The binder covers a surface of Cas5, a type I-B CRISPR-associated protein from Caldicellulosiruptor, made largely of loops with adjoining helices and strands. Aromatic and aliphatic side chains lie here among serines, threonines and a few charged residues.

Target sequence: MKVAVFDIKADFGFFGKFYSTSSPITYPFPPFPTIQGMVGAILGLDKKEYLDVLEYGKFRAGIRILTPVKKIRMGINHIDTKEGRWRPIKTKNRQPRTQMRFELLKDPCFRIYATHTSTNVFQKLVEFLQEHKSFFTLSMGLSEFLADFEFVGVFEAFEKDMPDDYVSLCTPIPLSYLDSKADTPLRIEAGKSYFKERMPLYMLRTREVIKYEDVIFEPTGKELLARPSSYVEVQNGENILLF

The starting binder is a 126-residue nanobody that reaches this surface with all three complementarity-determining regions (CDRs): QVQLVESGGGLVQAGDSLRLSCAASGRAGEHDLDGWFRQALGKEREFVAVINLGGDFIYYTDSVKGRFTISRDNAKNTVYLQMNSLKPEDTAVYYCARINALFAPGIDNPNIVDYWGQGTQVTVSS

The two are predicted to dock like this:
């Protein structure tokens, strides 16, 4: 198969976890649905089109962390002198109480690996990436977090399964992608940090079902030595997981 | 599947207040944002405000900060936009919107909105 590879970066990123009543916090890297939205914005697909065109299974993607995951807390607030209309339901008006502090990614940079079963869709994506072209403004979570991208190339890639030995994987690893029969499917190495994040991987077109999975990642972007049940060997010298 | 119905629009004078309501036929999911966009005559639809299910994430466009307040009542599946200190520049059709934030590289882009209401006219005369 062919894989299009491009890097995306911004000064700030926010992949919000909006399901909580706590302060807004971010995923450490884009969930797969967010990658679908980014590619949809590049291609100029409207909402109906990109859910069908970039459907899970037809469109597959992977991600590599290129810069360390750095989280900061910052007031993206609405409490300046123009913002005085927030009224607590049962309390007197108090201006400072309306500040919202966001957990943001600072200087995020990710490598996106994209493939599609349709040659026409894939070639269209490659053309837009090569021409540095995007139909809609690309951003990282909020429109003020303008993203830029850089086309890396198109590479031949080969699906591999049941590796005889450990593979150095460039991408975060969902636990279900590890060989469940291996004694030590993830090898812990000195000088690496191993973080776990519960990530949404899959959402139905109806938006009613989300498959979550625990994903292991190295927050500085170092490769992980693992025994996956399958992986993709890219002819740029990278071994990846595609979702 | 999800229907969004706006109400509360009307004709007012500059400096007046209005409160818009958006009744939803279905609950917001954990990754949904509900909010408001507006379209002035001859202009593109622009972002106004969004709120999450929990009410702890709120985001406004710059031109309405300090004047507009978004809120919700989850028992009623209803989102509100309290618009104070209205200006003639606020004249527009106001659309309720629901967005799945997981698919959205930018949550204030109208092209990623999953469900739209029919709109309610707000007219602010000087």
């Amino acid at each position: 198969m062919k894989v299009a590879v491009f890097d995306i970066k911004a000064d700030f990123g926010f992949f919000g976890k909006f399901y909580s009543t706590s302060s807004p916090i971010t995923y450490p890297f884009p969930p797969f649905p967010t990658i679908q939205g980014m590619v949809g914005a590049i291609l100029g697909l409207d909402k109906k089109e990109y859910l069908d065109v970039l459907e899970y299974g037809k469109f597959r993607a992977g991600i590599r962390i290129l810069t360390p995951v750095k989280k900061i807390r910052m007031g993206i607030n609405h409490i300046d002198t123009k913002e005085g209309r927030w009224r607590p339901i049962k309390t007197k008006n108090r201006q400072p109480r309306t500040q919202m502090r966001f957990e943001l990614l600072k200087d995020p940079c990710f490598r996106i690996y994209a493939t599609h079963t349709s040659t026409n869709v894939f070639q269209k994506l490659v053309e837009f990436l090569q021409e540095h072209k995007s139909f809609f403004t690309l951003s990282m979570g909020l429109s003020e977090f303008l993203a830029d991208f850089e086309f890396v190339g198109v590479f031949e890639a080969f699906e591999k399964d049941m590796p005889d030995d450990y593979v150095s994987l460039c991408t975060p690893i969902p636990l279900s992608y590890l060989d469940s029969k291996a004694d030590t499917p993830l090898r812990i190495e000195a000088g690496k940090s191993y973080f776990k994040e519960r990530m949404p991987l899959y959402m139905l077109r109806t938006r009613e079902v989300i498959k979550y999975e625990d994903v292991i990642f190295e927050p500085t972007g170092k490769e992980l030595l693992a025994r996956p049940s399958s992986y993709v060997e890219v002819q740029n010298g990278e071994n990846i997981l595609l979702f | 599947q999800v229907q969004l119905v706006e109400s509360g629009g009307g004709l007012v004078q500059a400096g007046d207040s209005l409160r818009l309501s958006c009744a939803a036929s279905g609950r917001a999911g954990e990754h949904d944002l509900d909010g408001w966009f507006r379209q002035a005559l001859g202009k593109e639809r622009e972002f106004v405000a969004v709120i999450n299910l929990g009410g702890d994430f709120i985001y406004y466009t710059d031109s309405v900060k300090g004047r507009f307040t978004i809120s919700r009542d989850n028992a009623k599946n209803t989102v509100y936009l309290q618009m104070n200190s209205l200006k003639p520049e606020d004249t527009a059709v106001y659309y309720c919107a629901r967005i799945n934030a997981l698919f959205a590289p930018g949550i204030d882009n109208p092209n990623i909105v999953d469900y739209w209401g029919q709109g309610t006219q707000v007219t602010v005369s000087s």

Residues are numbered sequentially along each chain, without an antibody numbering scheme. All structures and binding outcomes here come from computational prediction, and none is measured. Each candidate carries substitutions in the binder and is compared with the baseline, the best design up to that point.

With A101P+F103Y, both in CDR3, computed binding goes down sharply. In the baseline, A101 rests against target F18, and F103 lies among target P33, Y50, L51 and M203. Proline restricts the backbone and tyrosine adds a hydroxyl, but the candidate cannot be placed reliably, so its contacts offer no explanation.

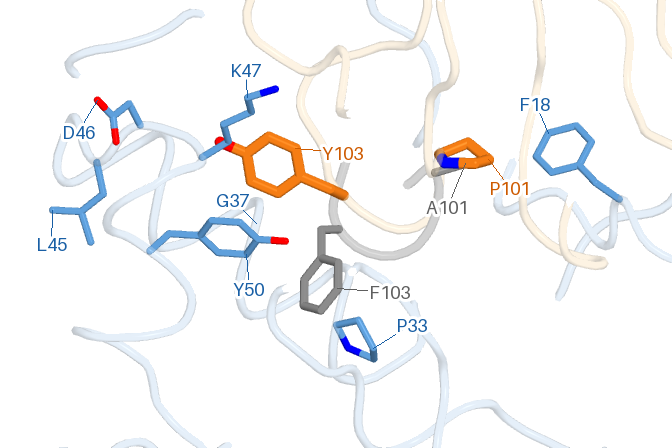
A101P+F103Y near target F18, P33 and Y50, with old side chains in gray, new ones in orange and target residues in blue. In every panel, a dashed line is a polar contact in that particular model; the discussion ignores those that don't recur across predictions.

N52D+L102F makes the modelled interaction much weaker. N52 in CDR2 donates a hydrogen bond to the backbone of target F18, which aspartate cannot normally do. L102 in CDR3 fits against target P33 and P200, where a ring may be too bulky. Both explanations are tentative because the candidate's position is uncertain.

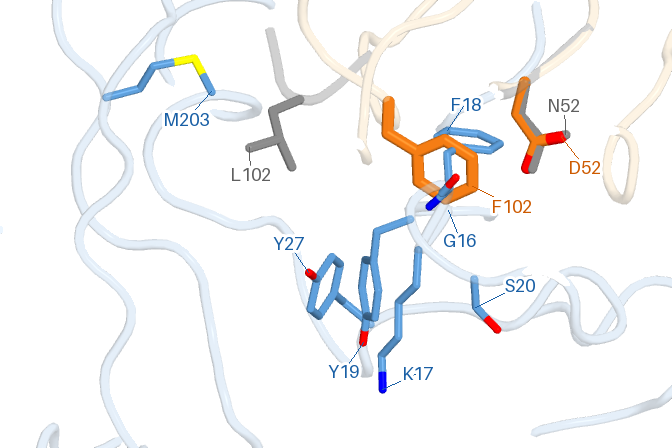
N52D+L102F overlaid on the baseline pose, near target F18, Y27 and M203.

Computed binding goes up with D56G+D114T, which becomes the baseline. G56 in CDR2 gives up a hydrogen bond to the backbone of target S22. T114 in CDR3 stays against target R207 but forfeits the salt bridges to it and K47. Binder I112 loses its hydrogen bond to target K47, while binder N100 gains one to the R207 backbone. Shedding charges that are costly to bury may outweigh the losses.

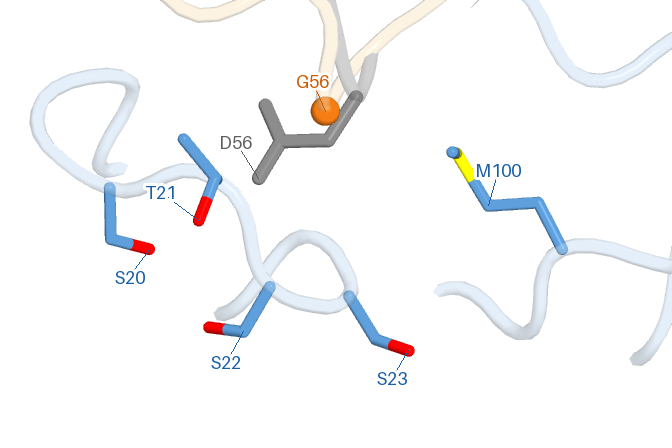
D56G beside target S20, T21 and S22.

G56N+T114D leaves the modelled interaction about level, and the baseline stands. N56 hydrogen-bonds to the backbone of target S20 and S22, and D114 restores the salt bridge to target R207, but binder N100 loses its new hydrogen bond. These changes may cancel, or each may matter little.

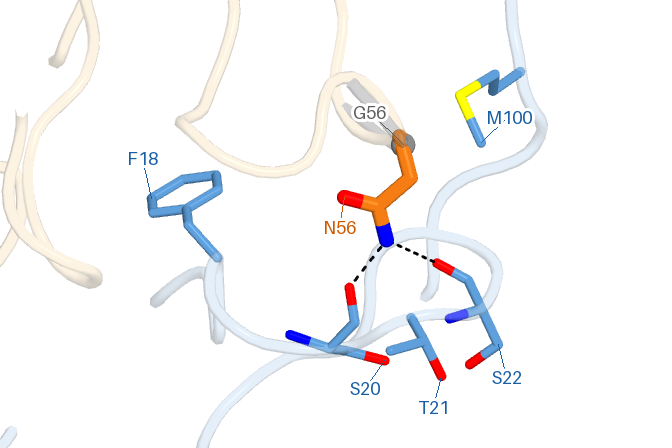
G56N with target F18, S20 and S22.

The modelled interaction gets much stronger with G56N+I112F, and both substitutions are carried forward. N56 hydrogen-bonds along the target backbone from S20 to S22. In CDR3, where I112 only grazes target R207, F112 settles against target A41 and Y50. Since G56N also appears in the preceding neutral pair, the added hydrophobic contact is the likelier source of the gain.

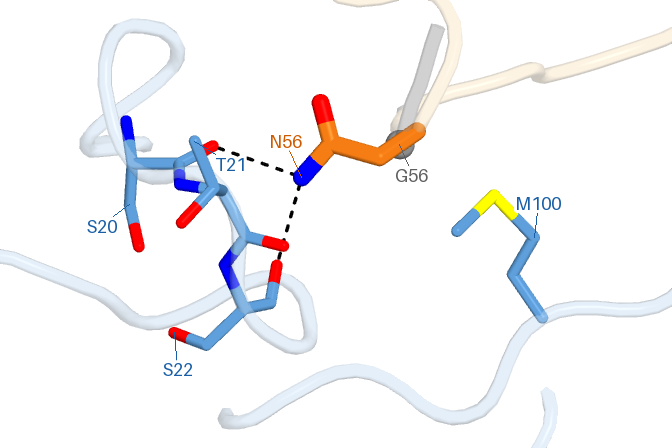
G56N alongside target S20, T21, S22 and M100.

N56G+P105G sends computed binding far down. G56 surrenders the hydrogen bonds just gained. In CDR3, P105 lies against target G37 and M38 while its backbone bonds to target S139 and G141; glycine merely brushes the latter pair. Binder G106 takes over the S139 bond, but binder F103 loses contacts. Removing the proline ring plausibly loosens the loop.

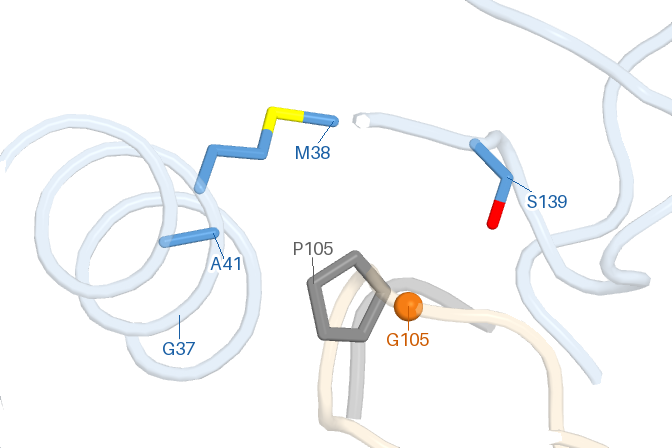
P105G among target G37, M38, A41 and S139.

For N52V+T114Y, computed binding is essentially unchanged, and neither substitution is kept. V52 replaces the hydrogen bond to target F18 with nonpolar contact. Y114 lies along target K47 and R207, its backbone bonding to K47, while binder N56 loses its bond to target T21. Both positions appear to allow some variety.

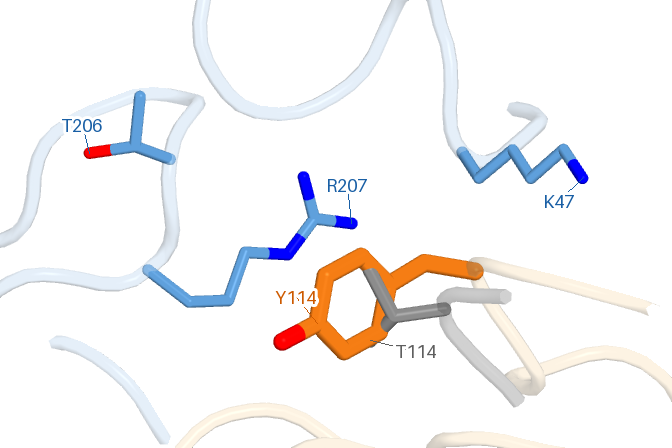
T114Y next to target K47, T206 and R207.

L102W+F103Q weakens the modelled interaction greatly. W102 retains the hydrogen bonds to target T34 but trades target P31 and M203 for I210 and Y212, and binder H31 loses its hydrogen bond to Y212. Q103 gives up contact with target Q36, G37 and L51. The large indole may disturb its neighbors, although a cost from the polar glutamine cannot be excluded.

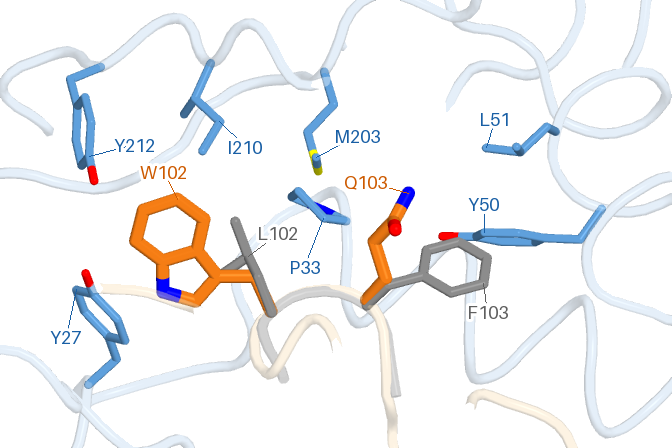
L102W+F103Q with target P33, Y50, M203, I210 and Y212.

A large drop in computed binding follows E30Y+F57Y. In CDR1, Y30 still touches target Y19 but lacks the glutamate's hydrogen bond to target Y212. In CDR2, Y57 keeps the phenylalanine's partners, target F14, F18, P24 and F102, yet brings a hydroxyl into this nonpolar cluster. Either could be costly, and binder Y59, K65 and N100 also lose contacts.

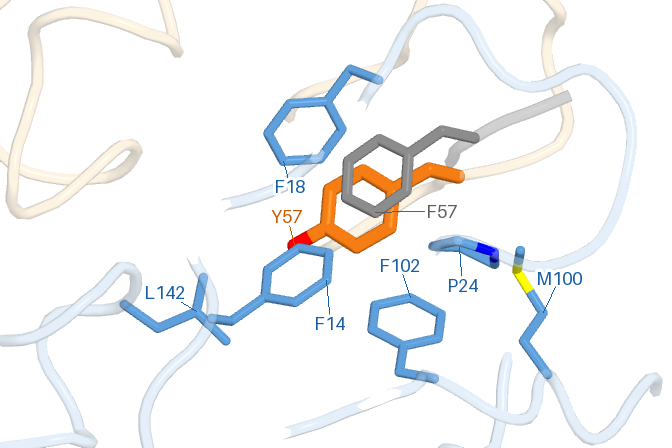
F57Y among target F14, F18, P24 and F102.

The modelled interaction is far weaker with L33F+V113G. L33 in CDR1 sits against target F18, whereas V113 in CDR3 scarcely reaches target K47. No dependable arrangement emerges for the candidate, so crowding at F18 and a more flexible CDR3 remain conjectures.

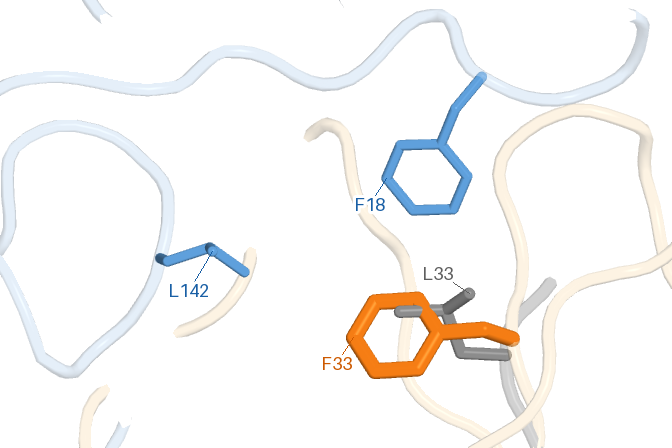
L33F near target F18 and L142.

N56G+F103Y has no clear effect on computed binding and is not retained. G56 again loses the hydrogen bonds to the target backbone, while Y103 occupies much the same site as phenylalanine, touching target P33, Q36, L51 and M203. Unless the effects offset, both substitutions are tolerated. That points to A101P and P105G as the likely liabilities in their earlier pairs.

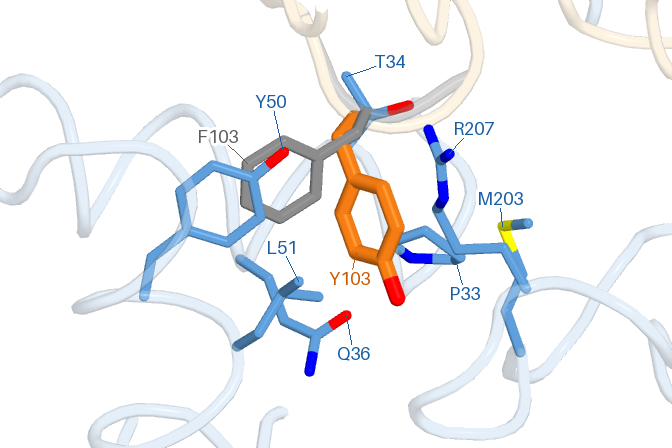
F103Y with target P33, Q36, L51 and M203.

Computed binding falls steeply with L33Y+G106R. Another aromatic ring replaces the leucine beside target F18, and a long, positive side chain replaces a CDR3 glycine that skims target S139 and G141 to S143. The candidate's placement is unreliable, but this result and that with L33F both fit limited room at position 33.

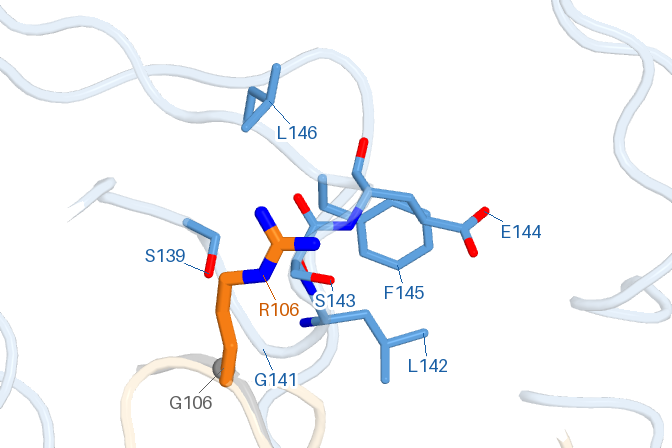
G106R overlaid on the baseline pose, beside target S139, G141, L142 and S143.

F103G+G106D makes the modelled interaction stronger and becomes the new baseline. G103 retains only faint contact with the target, while D106 fits against target S139, G141, L142 and S143. Binder L102 loses contact with target P33, and binder P105 its hydrogen bond to target S139. The short aspartate may suit this serine-bearing loop, or removing the ring may relieve strain; their contributions cannot be separated.

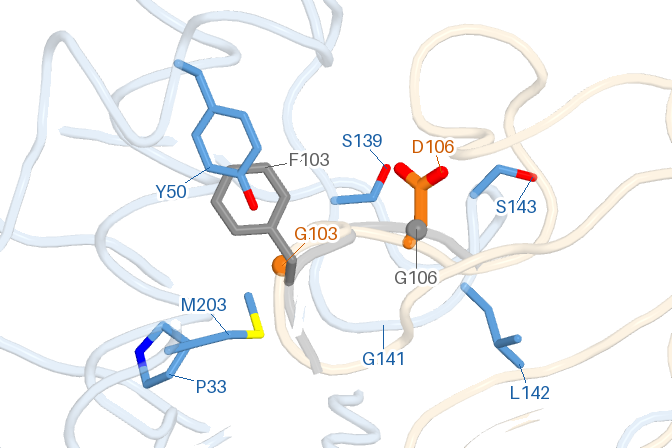
F103G+G106D with target P33, Y50, S139 and S143.

Under Y59D+I107V, computed binding goes down markedly. Y59 in CDR2 contacts target I76, F102 and L142 and hydrogen-bonds to target E144. D59 loses all of this and sets a negative charge near E144, as binder D108 now does too. V107 in CDR3 keeps its backbone bond to target G141 but no longer reaches target F18 or L142. Repulsion and lost hydrophobic contact probably both contribute.

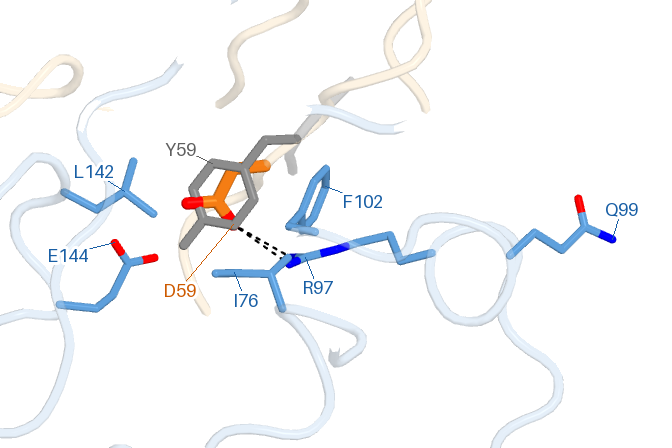
Y59D near target I76, F102, L142 and E144.

N52K+N111I yields a much weaker modelled interaction. In the baseline, N52 bonds to the backbone of target F18, and N111 in CDR3 rests against target F136. Lysine may be too long or too charged for a site that accepts valine, but without a trustworthy structure neither substitution can be blamed.

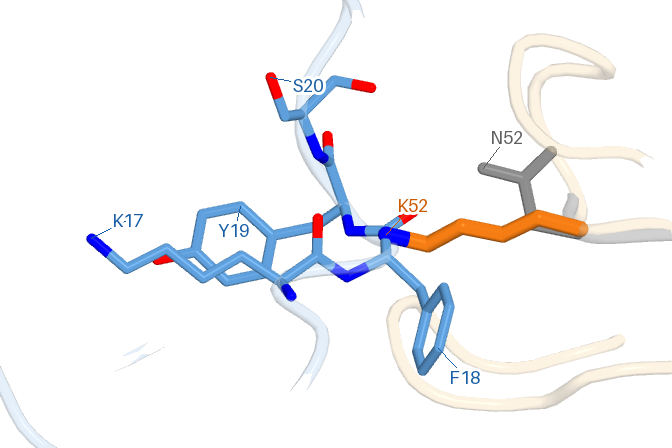
N52K overlaid on the baseline pose, beside target K17, F18 and Y19.

The best design overall is the F103G+G106D candidate, which differs from the start by D56N+F103G+G106D+I112F+D114T. Its computed binding is far stronger than the starting design's, and its interface is predicted with confidence: QVQLVESGGGLVQAGDSLRLSCAASGRAGEHDLDGWFRQALGKEREFVAVINLGGNFIYYTDSVKGRFTISRDNAKNTVYLQMNSLKPEDTAVYYCARINALGAPDIDNPNFVTYWGQGTQVTVSS

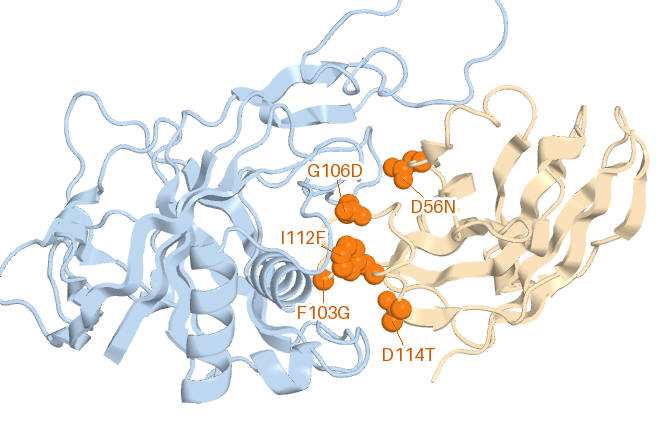
The final complex, with the target in pale blue, the binder in pale orange and side chains that differ from the start as orange spheres.

The predictions favor a binder that surrounds target F18 with close-fitting nonpolar side chains: L33, F57, A101 and I107. They also favor binder Y59 spanning target L142 and E144, E30 bonding to target Y212, and a compact, uncharged residue at position 52. In CDR3, the preferred arrangement has leucine at 102 beside target T34 and P200, proline at 105 against target G37 and M38, and phenylalanine at 112 near target A41 and F136. Aspartate at 106 with glycine at 103 suits the model, while positions 56 and 114 appear permissive, with no need for a salt bridge.

Substitutions to avoid, with the caution that each is tested in a pair, are aromatic rings at 33 or 102, proline at 101, glycine at 105, charge at 52, a hydroxyl on the ring at 57 and an acidic residue at 59 facing target E144.